# Tuning a minibinder against a Bacteroidota response regulator

Target, a response regulator from Bacteroidota (possibly one domain of it): MEVTTLKTYPRAEILHKRLFIIDDDVEDQEIFMEAVSEVDKSIQCYTATSGEEALKQLEREMIMLPDLIFLDLNMPKLNGKQILREIKNLRQLRSIPVIMYSTSFAPRDLEEIDTLGAAHHLQKPSRFEDLCRSLKLILCQDWRKL

Starting minibinder: SRSHEERLERLRRAARHGTEREFEEALSDFIAQESAEAGWPSRPENPPYRYARKVGARILLEALREAAQ

This is the structural model for those sequences.
Amino acid sequence: MEVTTLKTYPRAEILHKRLFIIDDDVEDQEIFMEAVSEVDKSIQCYTATSGEEALKQLEREMIMLPDLIFLDLNMPKLNGKQILREIKNLRQLRSIPVIMYSTSFAPRDLEEIDTLGAAHHLQKPSRFEDLCRSLKLILCQDWRKL
Amino acid sequence: SRSHEERLERLRRAARHGTEREFEEALSDFIAQESAEAGWPSRPENPPYRYARKVGARILLEALREAAQ
Repeated sequence: MEVTTLKTYPRAEILHKRLFIIDDDVEDQEIFMEAVSEVDKSIQCYTATSGEEALKQLEREMIMLPDLIFLDLNMPKLNGKQILREIKNLRQLRSIPVIMYSTSFAPRDLEEIDTLGAAHHLQKPSRFEDLCRSLKLILCQDWRKL
Repeated sequence: SRSHEERLERLRRAARHGTEREFEEALSDFIAQESAEAGWPSRPENPPYRYARKVGARILLEALREAAQ
């Protein structure tokens, strides 16, 4: 009798262990990594402060390929939409889910990032605990589409 | 939460209608309360403190842009 309940209550688990954070604000990166650590200390985070740096790391295999990318929408030299487009145009990278992560999203931005192939968008919350909670939910979802 | 939203609105009002000192006092209170609610000491190296301070900076910047219109 109790055995049948095991099939109906799946446990949430962390599905993404290698994250790449692309954000020109170093303090936001540090806070993001602290929030990730609160969720699961075993998660590896790699960072880039520009689109150029990010693509260099990913294309030249300077890091193990991440299983999830968080990409800031607004960066000075190459905006997040352009980076998203480039990631999705590269065969080795296009299957990696990209979560757009920004302080704000205009409606036009949401339409464009969806068309470009973003897996999800997350507006930076106003509470640190909400950031941790949102990250836990995101990290427990399978964003890889088959 | 409701208390978080109330503190956020206090901070927005101070940014829009208060003096620089009034905003700094509201921000200090916001940071302290957000840290306490998260279960962290209210210290500059701790993530809730740092995050709350960045939220306050965004609110102030938004208010300044509105005033310039």

The site combined an acidic patch on the target (D25, E27, D28, E30), a hydrophobic patch around I31 and F128, and the loop from P125 to R127. The binder's third helix supplied most of the starting contacts, with help from its first helix and a loop. All structures and binding changes here were computational predictions, and none was checked by measurement.

Substitutions are always in the binder, and each step was compared with the incumbent, the best design up to that point.

## Step 1: H4K, L8N, P47L, R58L

With H4K, L8N, P47L and R58L in place, predicted binding was much weaker than for the incumbent. In helix 1, H4 had hydrogen-bonded to target S126, which L8 also touched. In helix 3, P47 had rested against target E34 and F128, and R58 against target T103. The variant could not be placed reliably, leaving its contacts unknown and the starting design in place.

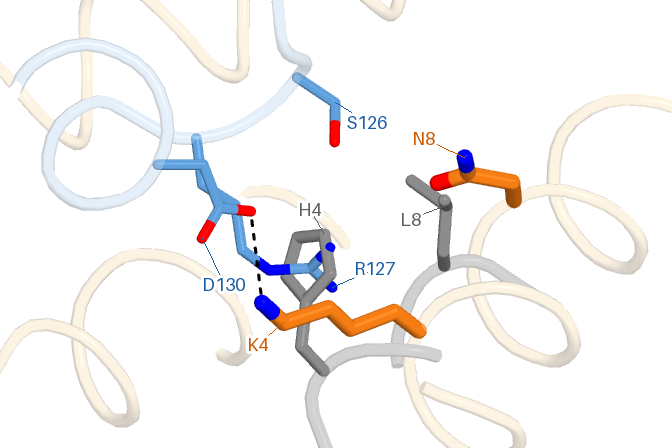
H4K and L8N near target S126, R127 and D130, with old side chains gray, new ones orange and target residues blue. The close-ups each come from a single predicted structure, whose polar contacts are dashed; the text goes by what most predictions agree on, which may be fewer bonds.

## Step 2: S3T, F30L, E34D, E37W

With S3T, F30L, E34D and E37W, the target was predicted to be engaged better than by the incumbent. All four were carried forward.

Binder loop residue E37 had formed a salt bridge with target R127, whereas W37 lay against target F128, E129 and C132. Binder D34 leaned on target R127, W40 gained a hydrogen bond to target E38, and A38 lost its hold on target E129. T3 and L30 made no lasting contact. Covering nonpolar surface with tryptophan plausibly outweighed an exposed salt bridge, though that substitution was not isolated.

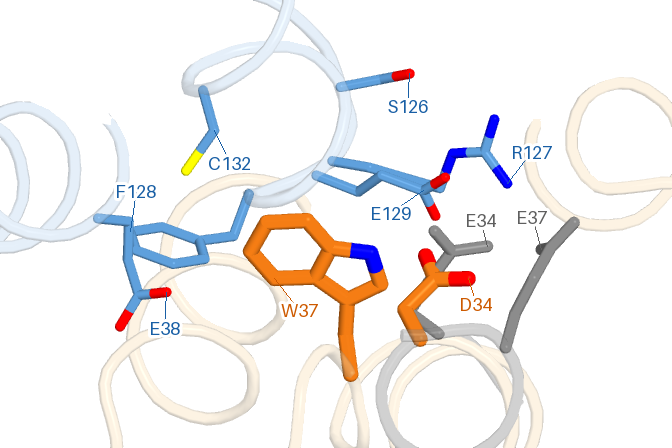
E37W and E34D near target R127, F128, E129 and C132, with the old binder overlaid on the new pose.

## Step 3: D34T, P47V, R50K, Y51F

The binder received D34T, P47V, R50K and Y51F, and the computed outcome was a steep decline. No dependable pose emerged, so the set was dropped.

In helix 3, Y51 had sat among target I31 and P125 through F128, hydrogen-bonding to the P125 backbone. Phenylalanine lacks the hydroxyl for that bond. Lysine kept R50's charge but may have bridged target E27 and E30 less well. The D34 and P47 contacts were also at stake.

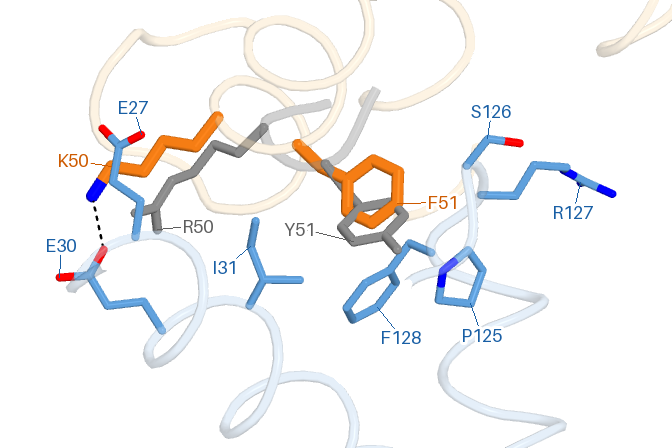
Y51F and R50K near target E27, E30, I31, P125 and F128.

## Step 4: A38D, R50E, V55L

With A38D, R50E and V55L in place, predicted binding fell sharply, and the incumbent stayed. R50E put a negative charge where arginine had paired with target E27 and E30. A38D added another where alanine had grazed target E38, and V55L enlarged a side chain touching target S126. Repulsion was a reasonable suspect, but the pose was too uncertain to show it.

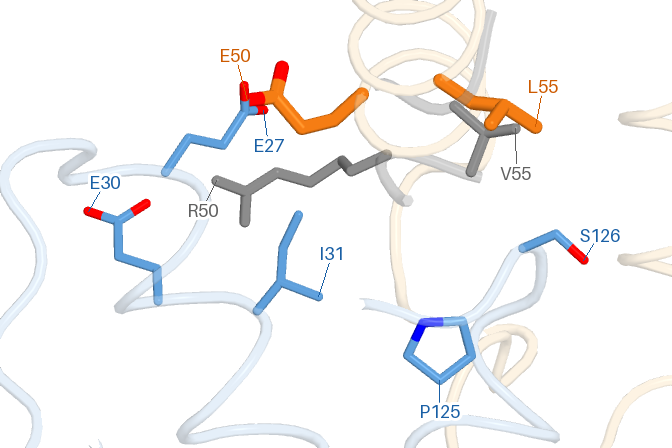
R50E and V55L overlaid on the earlier pose, near target E27, E30, I31 and S126.

## Step 5: H4Y, R50N, K54R, V55S

The prediction for H4Y, R50N, K54R and V55S was severely impaired binding, and none was kept. K54, in helix 3, had formed salt bridges with target D25, E27 and D28. Arginine preserved its charge with a bulkier tip, while R50N removed the neighboring positive charge. Both H4 and V55 had touched target S126. Without a trustworthy pose, these effects could not be separated.

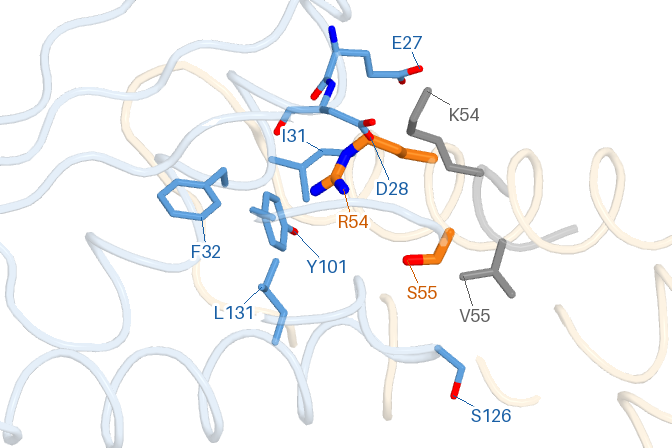
K54R and V55S overlaid on the earlier pose, near target E27, D28, I31 and S126.

## Step 6: Y51A, K54A, V55L, R58M

With Y51A, K54A, V55L and R58M, binding was expected to be far weaker than for the incumbent, which remained. The alanines removed the central aromatic ring and the lysine serving the acidic patch. R58M also neutralized a residue that by then paired with target D28. Stripping so much from helix 3 probably explained why no convincing complex was found.

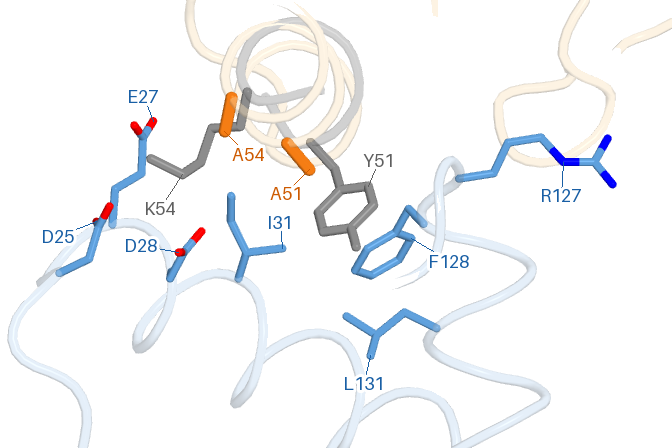
Y51A and K54A overlaid on the earlier pose, near target D25, E27, D28, I31 and F128.

## Step 7: H4D, K54Y, R58Q

Carrying H4D, K54Y and R58Q, the binder was predicted to engage the target much worse than the incumbent did, and it was discarded. Neither tyrosine nor glutamine could replace the salt bridges that K54 and R58 had made to the acidic patch. Aspartate also changed the chemistry facing target S126 and R127. Lost charge pairing was a likely contributor, although the new contacts were unresolved.

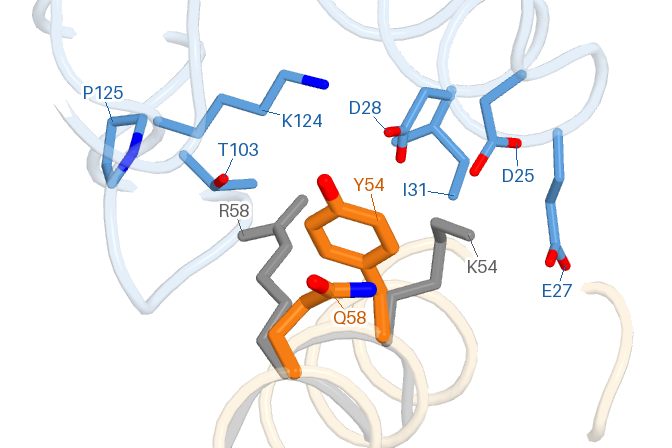
K54Y and R58Q overlaid on the earlier pose, near target D25, E27, D28, T103 and K124.

## Step 8: H4F, D34P, Y51F, R58K

The next substitutions were H4F, D34P, Y51F and R58K, and the modelled result was a large decline. The two phenylalanines removed groups that had hydrogen-bonded to target S126 and P125. Proline may have distorted helix 2, where D34 had touched target R127, while R58K conserved charge. The variant's placement was unreliable, and it was set aside.

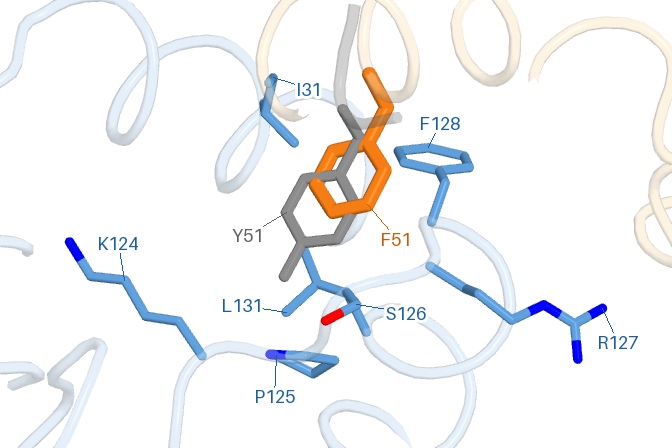
Y51F near target I31, P125, S126, R127 and F128.

## Step 9: P47Y, P48S, Y51L, K54L

With P47Y, P48S, Y51L and K54L, computed binding dropped steeply, so nothing carried over. Both prolines and Y51 had contacted target F128. The leucines offered neither Y51's hydrogen bond nor K54's charge. No credible pose showed what replaced those interactions, but hydrophobic bulk alone seemed a poor match for this partly polar surface.

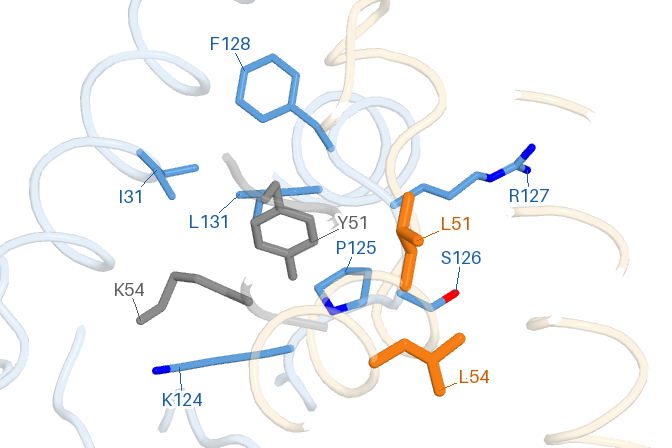
Y51L and K54L overlaid on the earlier pose, near target I31, P125 and F128.

## Step 10: W37F, P47S, P48L, R58Y

For W37F, P47S, P48L and R58Y, the prediction was greatly impaired binding, and the incumbent held. The first three altered residues gathered around target F128, and R58Y gave up the salt bridge to target D28. A smaller ring and the loss of two rigid prolines may have loosened the fit, though the variant's position could not be established.

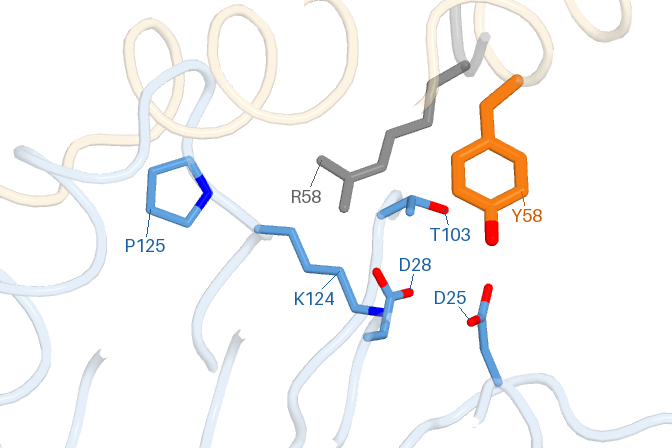
R58Y overlaid on the earlier pose, near target D28, T103 and K124.

## Step 11: S35T, W40Y, N46S

With S35T, W40Y and N46S in place, predicted binding was stronger than for the incumbent, and this design took over.

In the binder loop, Y40 kept W40's hydrogen bond and contact with target E38 and also reached target F128. T35 and S46, like their predecessors, had no steady partner. Binder D34 left target R127, and R58 lost both its salt bridge to target D28 and its unfavorable proximity to target K124. The extra aromatic contact may have helped, but the gain belonged to the whole set.

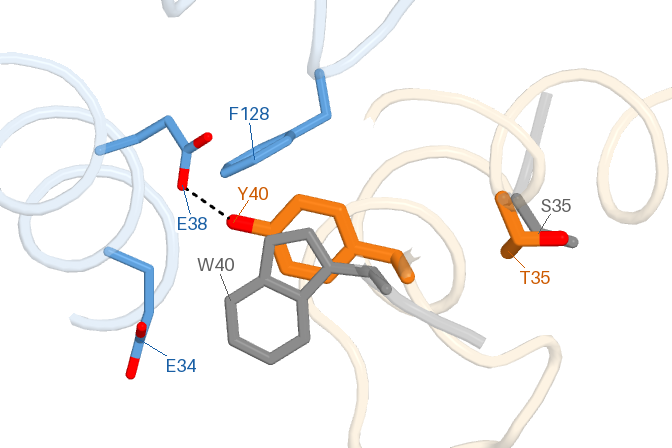
W40Y and S35T near target E34, E38 and F128.

## Step 12: H4N, P47F, K54R, R58Y

With H4N, P47F, K54R and R58Y, modelled engagement was far worse than for the incumbent, and the set was rejected. Large rings replaced P47, beside target F128, and R58, beside target T103. The other two substitutions retained hydrogen-bonding ability or charge but changed the geometry facing target S126 and the acidic patch. Poor fit was possible, but no firm pose was available to confirm it.

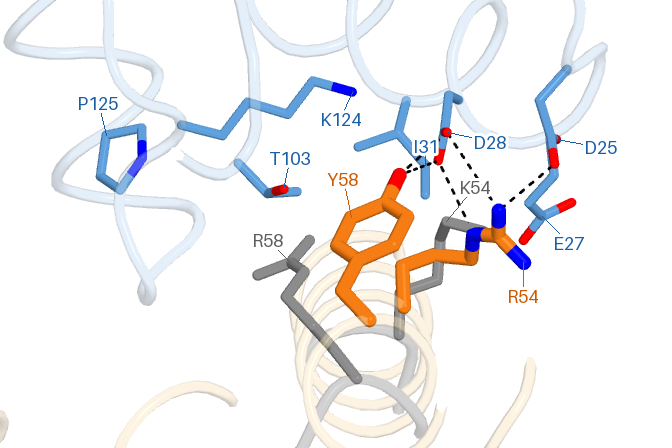
K54R and R58Y near target D25, E27, D28 and T103.

## Step 13: W37F, R50E, V55L

W37F, R50E and V55L were introduced, and the predicted outcome was a major decline. None was retained.

W37 had by then touched target E38, F128, E129 and C132 and hydrogen-bonded to E129, whereas F37 met only target R127 and E129. E50 lost arginine's salt bridges and sat near the like-charged target E27. L55 still touched target S126. Elsewhere, binder R53 paired with target E27 and D34 returned to target R127, but R7 also approached that arginine and K54 fitted less closely against target D28. Reduced coverage and charge repulsion probably both contributed.

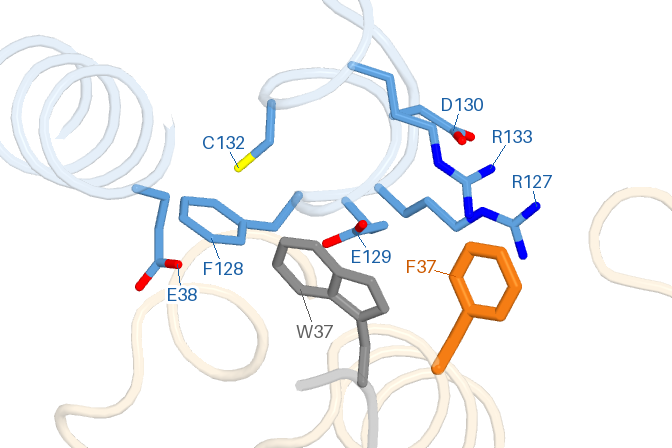
W37F near target E38, R127, F128, E129 and C132.

## Step 14: H4V, W37R, Y51E

With H4V, W37R and Y51E, predicted binding fell a long way, leaving the incumbent unchanged. Charged side chains replaced two aromatics that had contacted target F128, and valine could not reproduce H4's hydrogen bond to target S126. Glutamate beside target I31 and F128 would presumably be costly to bury, although the new arrangement remained uncertain.

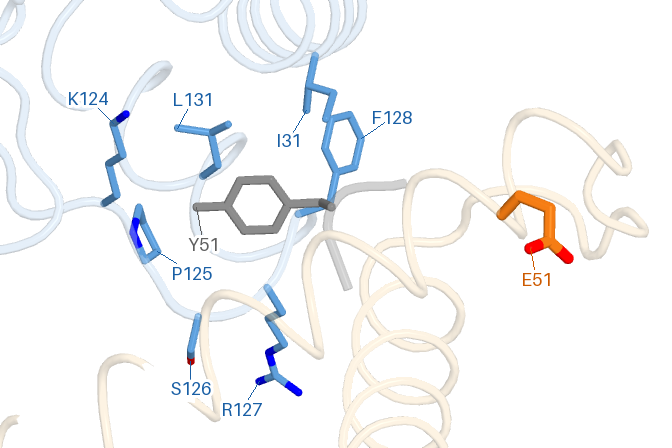
Y51E overlaid on the earlier pose, near target I31, P125 and F128.

## Step 15: Q33G, A38G, R43S, I59V

The prediction for Q33G, A38G, R43S and I59V was improved binding, and all four were adopted. These positions, in helix 2, the loop and helix 3, had no persistent target contact before or after. The only interface change was that binder L8 left target S126, so the contacts did not explain the gain.

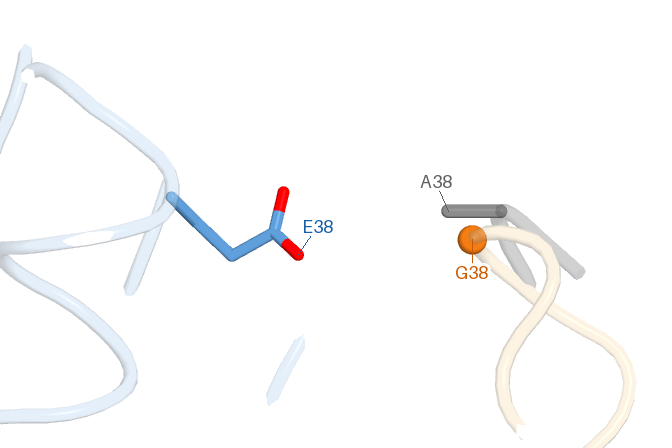
A38G near target E38.

## Step 16: L8F, W37R, R50V, R58W

With L8F, W37R, R50V and R58W, predicted binding was weaker than for the incumbent, which was kept.

R37 held none of tryptophan's contacts with target F128, E129 and C132. V50 still touched target I31 but lost the salt bridges to target E27 and E30. Meanwhile, binder F8 settled against target S126, W58 reached target K124 as well as T103, and D34 met target R127. These peripheral gains apparently did not cover the losses.

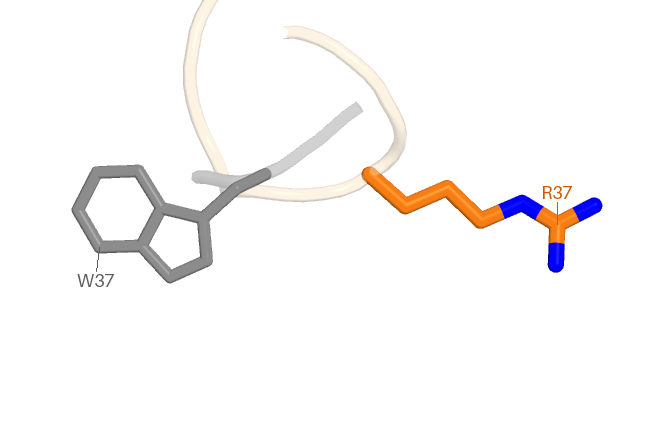
W37R with the old binder overlaid on the new pose, and no target residue close enough to draw.

## The best design

The best design combined steps 2, 11 and 15. It had a confidently modelled interface and was predicted to bind far better than the start.

Final sequence: SRTHEERLERLRRAARHGTEREFEEALSDLIAGDTAWGGYPSSPESPPYRYARKVGARVLLEALREAAQ

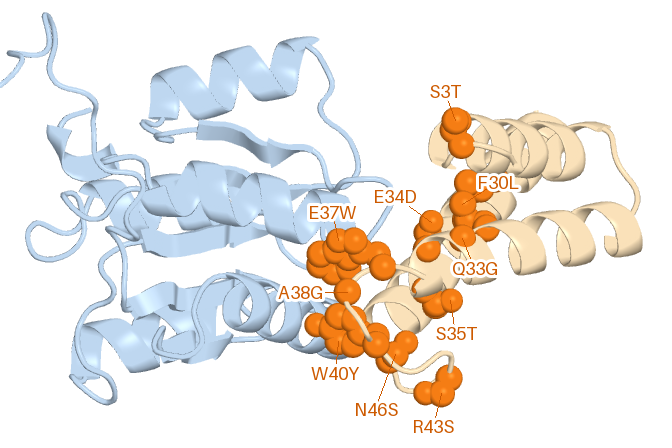
The whole final complex, with the target pale blue, the binder pale orange and side chains that differ from the start as orange spheres.

## What this target wants

The predictions favored keeping the contact face of helix 3 intact and adding aromatic coverage from the loop. Because substitutions always came in groups, preferences at individual positions remain inferences.

At the center, the favored binder had Y51, with a ring against target I31 and F128 and a hydrogen bond to the target P125 backbone. Compact P47 and P48, together with aromatic W37 and Y40, surrounded target F128, and Y40 also hydrogen-bonded to target E38. Positive R50 and K54 matched the acidic patch. At the edges, polar H4 and small, nonpolar V55 met target S126, while R58 touched target T103.

The predictions argued against negative or neutral replacements facing the acidic patch, and against shrinking W37 or swapping it for a charged residue. Even conservative substitutions such as Y51F, R50K and K54R appeared only in sets with large predicted losses, so the loop and positions away from the interface looked the more promising places to explore.